# Nanobody substitutions against an O-methyltransferase domain

A glutamine on a β-strand sat amid the modelled site, with a hydrophobic patch, a proline-rich loop and a charged helix nearby. It belonged to the target, an O-methyltransferase domain-containing protein from Nitrososphaerota. All structures and binding effects here were a model's plausible guesses, not measurements.

Target sequence: MLAALKTNKPVSAEEGGGAETIFDQAKSKEKIEEIKKFTHSMHGVSIGPAMALAESFDFSKYRKMVDIGGGSGVYCIEVVKRNPNISAVVLDLEPVCKVAQEYIGKFNLQDKIQTTPLDFWKEPLPSGYDVAFLSHILHDYDQDKDTFLLKKICNGLNNDGVVLISEWLINDEKTGPPPSALMGLNMIVESYGGRNYSFAEISKMLKIAGFKRIEKRPLATPAELIVGYKS

Starting nanobody: QVQLVESGGGLVRPGGSLRLSCAASGSISDINGVGWYRQAPGKQRELVARIFKLGLWIYADSVKGRFTISRDNAKNAVYLQMNSLKPEDTAVYYCNARQSLDSGWYYWGQGTQVTVSS

This is the structural model for those sequences.
Amino acid sequence: MLAALKTNKPVSAEEGGGAETIFDQAKSKEKIEEIKKFTHSMHGVSIGPAMALAESFDFSKYRKMVDIGGGSGVYCIEVVKRNPNISAVVLDLEPVCKVAQEYIGKFNLQDKIQTTPLDFWKEPLPSGYDVAFLSHILHDYDQDKDTFLLKKICNGLNNDGVVLISEWLINDEKTGPPPSALMGLNMIVESYGGRNYSFAEISKMLKIAGFKRIEKRPLATPAELIVGYKS
Amino acid sequence: QVQLVESGGGLVRPGGSLRLSCAASGSISDINGVGWYRQAPGKQRELVARIFKLGLWIYADSVKGRFTISRDNAKNAVYLQMNSLKPEDTAVYYCNARQSLDSGWYYWGQGTQVTVSS
Repeated sequence: MLAALKTNKPVSAEEGGGAETIFDQAKSKEKIEEIKKFTHSMHGVSIGPAMALAESFDFSKYRKMVDIGGGSGVYCIEVVKRNPNISAVVLDLEPVCKVAQEYIGKFNLQDKIQTTPLDFWKEPLPSGYDVAFLSHILHDYDQDKDTFLLKKICNGLNNDGVVLISEWLINDEKTGPPPSALMGLNMIVESYGGRNYSFAEISKMLKIAGFKRIEKRPLATPAELIVGYKS
Repeated sequence: QVQLVESGGGLVRPGGSLRLSCAASGSISDINGVGWYRQAPGKQRELVARIFKLGLWIYADSVKGRFTISRDNAKNAVYLQMNSLKPEDTAVYYCNARQSLDSGWYYWGQGTQVTVSS
């Protein structure tokens, strides 16, 4: 009853107040530290692809970008560094957002890049952005969940907005070899029941979600960029 | 710490309008998400609208197109313009501020009653 006054929504009181043993709190801290450690390690491997995105995609007509599952914020940082008209938001879980704040601070980009702690499976996705970016998010889930997420993104995009998806794609025949650089990420993907998609599979989900024109471009081998235009 | 005080509730006929105001006792410029929840009798509290520091927003589907949230950082205030009110909008409306840092830091107002008579 009283704990509900300190929560984000009616159900979140349970997260802070469940069986509140010292043991349960210690396990939560260990999980949080594992998430932070993973986020730091992913920062390093993402610098190259982030620089490639910032240099190769024309952001000149866009003003506001959201990185959905944005990790350490490396993509937002590299895009904003090269595109001064862009403001950006890292959308991720709270411990991840804390790591992102560290990196954003190192580049003095706090006025242009914000973090928003949010579980986009449990909470509504924000609206009002011109660019939505997803890096290695779709391969974590099945097609129904991914399509649902892409619908939320399409609904939240401003008119003339775009979704940008960075993934390690398989060919449409599903016979292409996985890149060797994915070995550590494969364990994480297998743990969540996801898999790599073909361009055709992602295109189908994007069309169902309401995107009108869909393109594939090179990015930073082995990563490729899929571009979905809302109009 | 931030204290939130709501005003602007009242009785209105279906199709009417109300404007809710939420005055903050401290600066809201560092608070990422500020918004409105509502709770009807016997129901759970639900999100109505939220506005974020960089101008992103959320509306519940039931109010989209009818309600507009706005934020004035210079006045430390948040507003909810409610148009085309329906009887199902009857509830206590709460202002809420979500801290951008650690979980569990949420500030709630005391609530203001909105009643739409059928």

Numbering ran sequentially along each chain, not by an antibody scheme. The binder's CDR2 initially lay across that glutamine, target Gln114, along with Val89 and the loop from Pro124 to Tyr129. CDR1 met target Thr115 and Thr116, and CDR3 reached the helix bearing Glu94, Lys98 and Gln101. Each trial modified the incumbent, the best design so far.

## Trial 1

Judged against the incumbent, asparagine in place of Leu54 with valine in place of Gly55 conferred greatly diminished predicted binding. Leu54 had rested on target Val89 and Gln114, while Gly55 only grazed target Lys64. The variant could not be placed reliably. A polar amide may have suited the hydrophobic patch poorly, or valine may have strained a turn that glycine allowed.

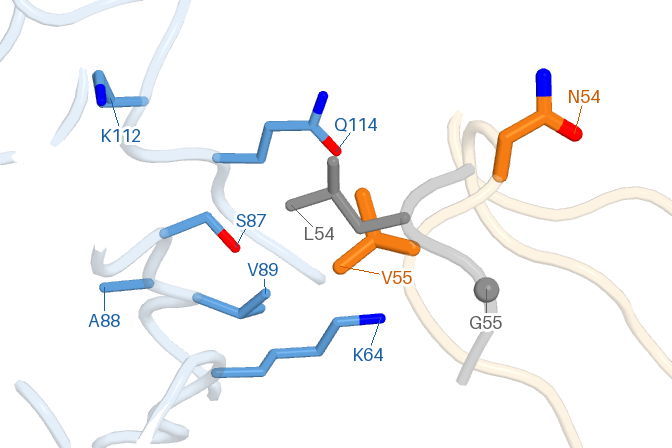
Asparagine in place of Leu54 and valine in place of Gly55 near target Lys64, Val89 and Gln114, with old side chains gray, new ones orange and target residues blue. The close-ups each come from a single predicted structure, whose polar contacts are dashed; some don't hold up in repeat predictions, and the text doesn't count them.

## Trial 2

When introduced together, histidines in place of Trp57 and Asp102 severely impaired modelled binding. Trp57 had lain against target Ser127 and Gly128, and Asp102 had formed a salt bridge with target Lys98. No dependable complex emerged. Mostly neutral histidine would replace that charge poorly, although either substitution could have been responsible.

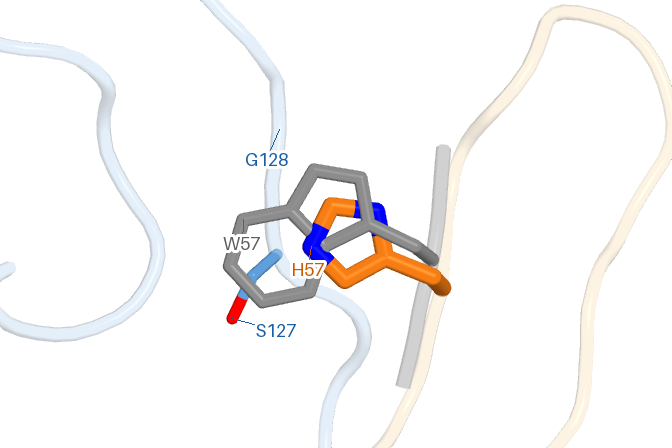
Histidine in place of Trp57 beside target Ser127 and Gly128.

## Trial 3

Arginine in place of Phe52 with tryptophan in place of Ile58 had a strongly unfavorable predicted effect. The original pair had flanked target Pro126, with Phe52 also touching target Thr116 and Ile58 covering target Pro124 and Leu125. The new binding mode was uncertain, but charge or extra bulk plausibly disrupted this nonpolar fit.

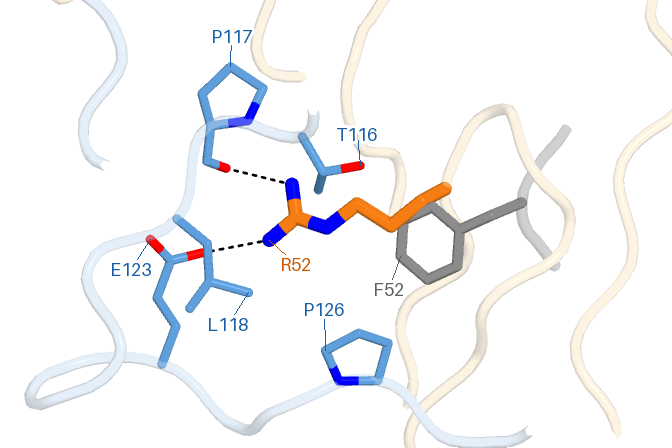
Arginine in place of Phe52 near target Thr116 and Pro126.

## Trial 4

Put simply, tyrosine in place of Gly33 and isoleucine in place of Leu54 made the binder stick more tightly in the model. Tyr33 leaned on target Thr116, where glycine had offered no lasting contact. Ile54 kept the backbone hydrogen bond to target Lys64 and settled along Ser87, Ala88 and Val89.

The binder shifted, bringing its Arg98, Trp105 and Tyr106 against target Pro117, Asn8 and Pro10 respectively, while its Leu56 left target Val89. Fuller coverage of the strands probably helped, and both substitutions were carried forward.

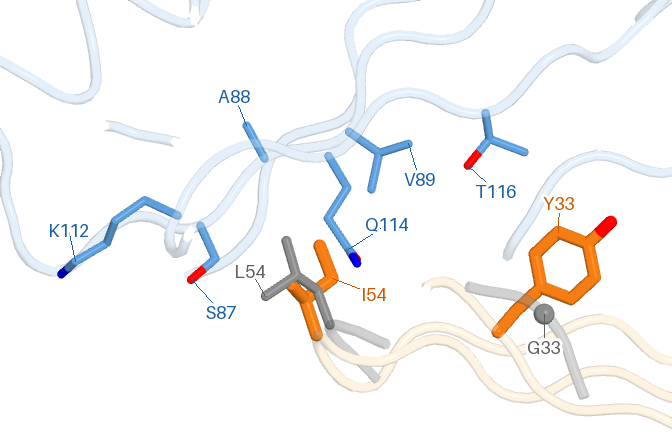
Isoleucine in place of Leu54 and tyrosine in place of Gly33 near target Ser87, Val89 and Thr116.

## Trial 5

With isoleucine in place of Leu56 and lysine in place of Arg98, binding dropped, per the model. Ile56 traded target Gly128 for Val89 as the binder moved. Lys98 kept neither arginine's salt bridge to target Glu94 nor its contact with Pro117, suggesting that positive charge alone was insufficient. New bonds from binder Lys53 to target Asp111 and from the Ile54 backbone to target Gln114 did not compensate.

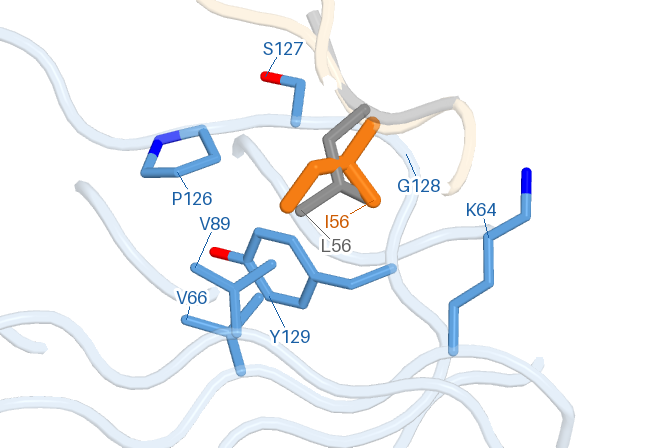
Isoleucine in place of Leu56 among target Lys64, Val89, Pro126 and Tyr129.

## Trial 6

Per the model, proline in place of Asn32 with threonine in place of Leu56 probably lowered affinity sharply. Asn32 had hydrogen-bonded to target Gln114 and the Thr115 backbone, while Leu56 had nestled among target Lys64, Pro126, Gly128 and Tyr129. The variant found no convincing placement, perhaps because proline cannot donate hydrogen bonds and threonine offers less nonpolar surface.

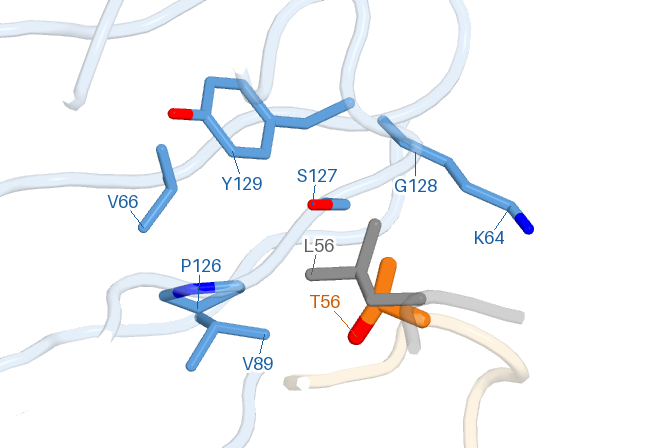
Threonine in place of Leu56 near target Lys64, Pro126 and Tyr129.

## Trial 7

Judged against the incumbent, tyrosine in place of Phe52, glutamine in place of Ser103 and isoleucine in place of Tyr107 conferred diminished predicted binding. Tyr52 still touched target Thr116 and Pro126, position 103 lost only a glancing contact with target Asn8, and position 107 stayed off the interface. Binder Ile54 and Leu101 even gained contacts, so the contacts did not explain the decline.

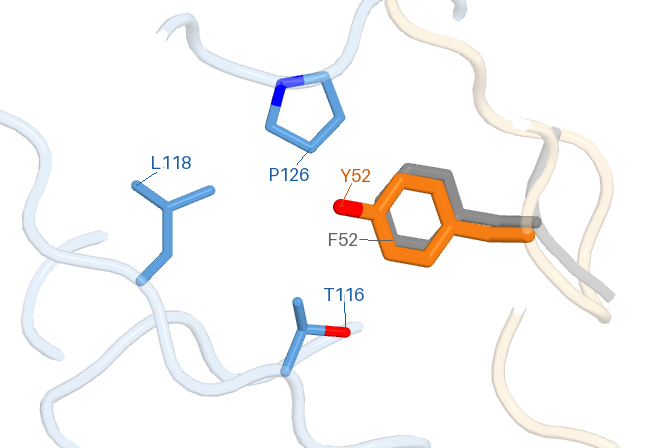
Tyrosine in place of Phe52 beside target Thr116, Leu118 and Pro126.

## Trial 8

When introduced into this binder, phenylalanine in place of Asn32 and leucine in place of Tyr106 greatly impaired computed binding. No trustworthy arrangement remained. A phenyl ring could not reproduce asparagine's hydrogen bonding to the target strand at Gln114 and Thr115, a likely cost, though removing the Tyr106 ring from target Pro10 may also have mattered.

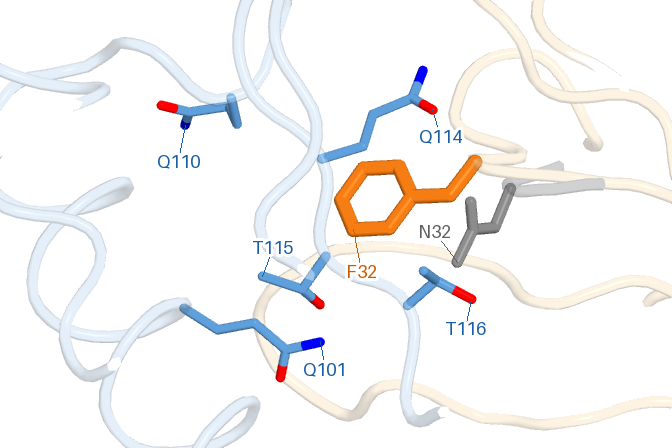
Phenylalanine in place of Asn32 near target Gln114, Thr115 and Thr116.

## Trial 9

Histidines in place of Lys53 and Leu56, with glycine in place of Leu101, were highly unfavorable for predicted binding. Lys53 had lain on target Gln114, Leu56 between target Lys64 and the proline-rich loop, and Leu101 on target Gln110. Each substitution removed aliphatic surface, which may explain why the model could no longer seat the binder with confidence.

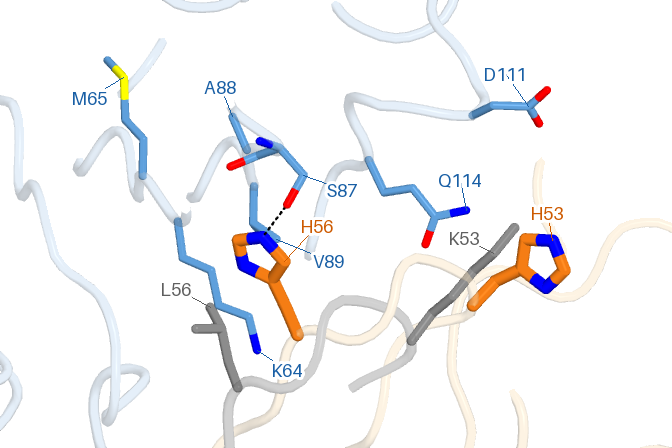
Histidines in place of Leu56 and Lys53 near target Lys64, Val89, Asp111 and Gln114.

## Trial 10

Put simply, aspartate in place of Gly55, tyrosine in place of Leu101 and leucine in place of Gly104 loosened the binder's predicted grip. Asp55 merely brushed target Lys64, forming no salt bridge. Position 101 moved from target Gln110 to Gln101, and Leu104 scarcely reached target Glu94. As the binder shifted, its Tyr106 left target Pro10. Giving up flexible glycines for so little contact may have been costly.

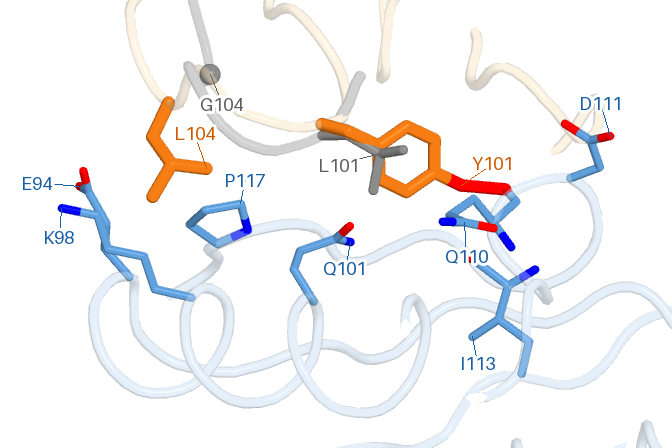
Tyrosine in place of Leu101 and leucine in place of Gly104 near target Glu94, Gln101 and Gln110.

## Trial 11

With arginine in place of Lys53 and glutamate in place of Tyr106, binding rose, per the model. Arg53 stayed against target Gln114 and added hydrogen bonds to the Gln110 and Asp111 backbone, a good match for its donor-rich guanidinium group. In the shifted complex, the backbones of binder Arg53 and Ile54 also bonded to target Gln114.

Glu106 made no stable contact, and binder Trp105 left target Asn8. Arginine therefore seemed the likelier contributor, though it was not tested alone. Both substitutions joined the incumbent.

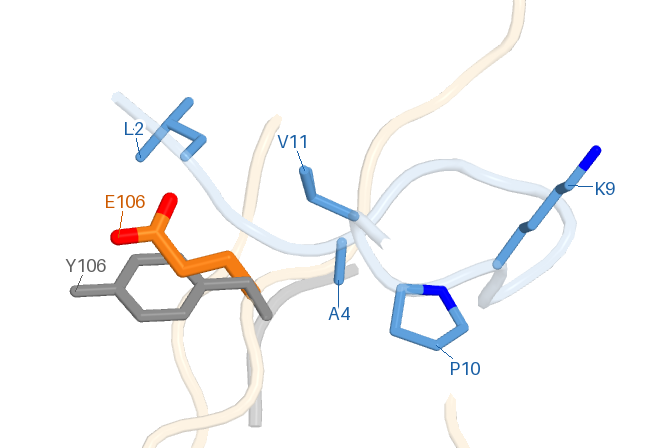
Glutamate in place of Tyr106 near target Lys9 and Pro10.

## Trial 12

Per the model, serine in place of Arg50, isoleucine in place of Trp57 and valine in place of Leu101 probably boosted affinity greatly. Ser50 gave up a marginal contact with target Glu123. Ile57 kept the backbone pairing with target Ser127 without tryptophan's packing. Val101 exchanged contact with target Gln101 for a backbone hydrogen bond to target Lys98.

The smaller side chains may have let the binder reseat. Its Leu47 reached target Pro124 and its Phe52 reached target Val89. Binder Asn32 lost side-chain hydrogen bonds to target Gln114 and Thr116 but now rested against Gln114, and binder Arg98 released target Glu94. All three substitutions were kept.

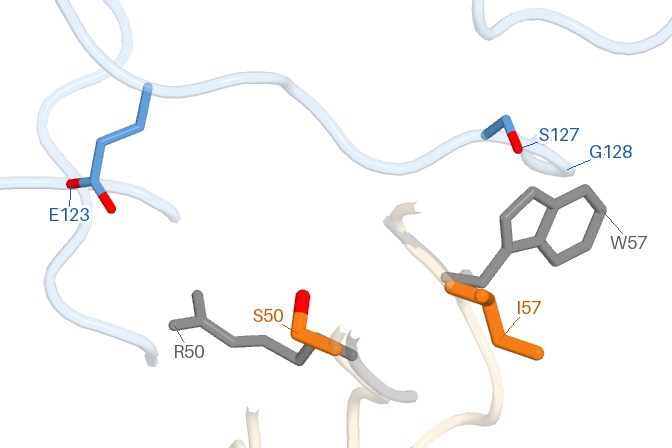
Isoleucine in place of Trp57 and serine in place of Arg50 near target Glu123, Ser127 and Gly128.

## Trial 13

Judged against the incumbent, leucine in place of Ile54 with threonine in place of Ser100 conferred much weaker predicted binding. Ile54 had fitted against target Ser87, Ala88, Val89 and Gln114, while Ser100 had hydrogen-bonded to target Glu94 and Gln101 and touched Lys98. Despite the conservative chemistry, no reliable complex formed in the model. Leucine had been tolerated in the starting design, so either the fit had become more selective or threonine's methyl crowded the helix.

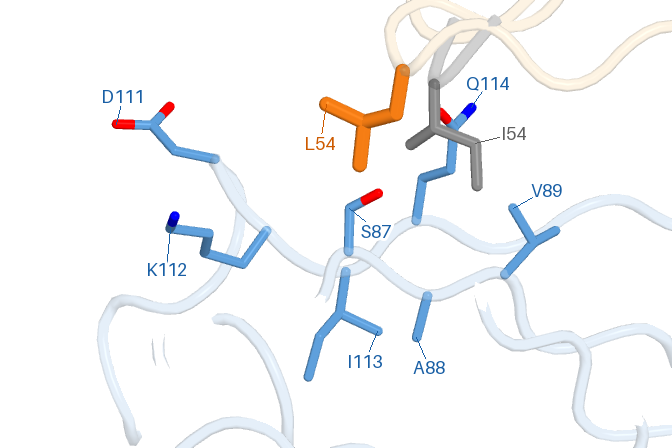
Leucine in place of Ile54 near target Ser87, Val89 and Gln114.

## Trial 14

When introduced together, phenylalanine in place of Ile54 and arginine in place of Ser100 severely impaired expected binding. The binder's placement again became uncertain. Both side chains were larger, suggesting crowding at target Val89 and Gln114 or at the helix, where arginine might also have repelled target Lys98.

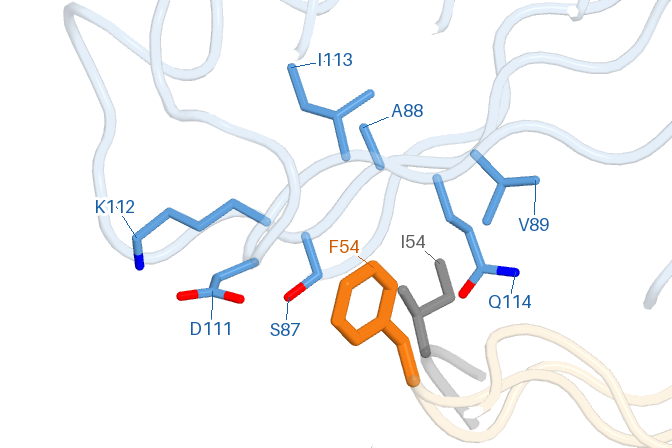
Phenylalanine in place of Ile54 near target Ser87, Val89 and Gln114.

## What the predictions favored

The best design came from trial 12, with a confidently modelled interface and far better predicted binding than the start.

Final nanobody: QVQLVESGGGLVRPGGSLRLSCAASGSISDINYVGWYRQAPGKQRELVASIFRIGLIIYADSVKGRFTISRDNAKNAVYLQMNSLKPEDTAVYYCNARQSVDSGWEYWGQGTQVTVSS

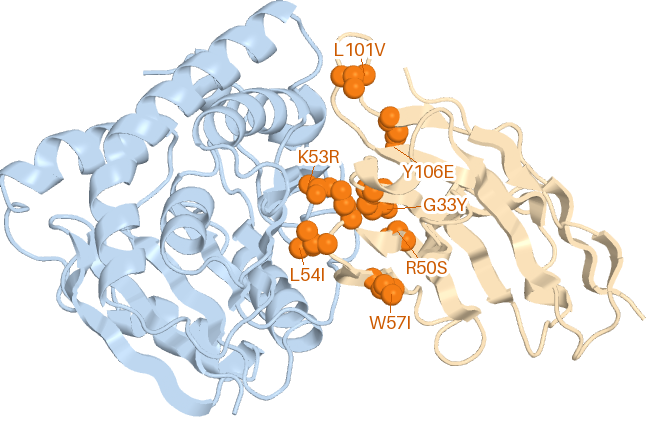
The final complex, with the target pale blue, the binder pale orange and side chains differing from the start as orange spheres.

The predictions favored a largely hydrophobic CDR2: Phe52 over target Val89, Leu91, Thr116 and Pro126, Ile54 along the strands, and Leu56 and Ile58 against the proline-rich loop. Binder position 57 paired with target Ser127 through its backbone and needed no aromatic ring. Around target Gln114, they favored hydrogen-bond donors at binder Asn32 and Arg53, with Tyr33 covering target Thr116. In CDR3, compact Ser100 and Val101 met the helix, Trp105 lay on target Glu94 and Pro117, and Arg98 formed a salt bridge with target Glu123.

The model disfavored designs with more polar residues at binder positions 52, 54 or 56, extra bulk at 54, 58 or 100, or replacements for Asn32, Gly55 or Arg98. Because substitutions always came in groups, each of these preferences remained an inference.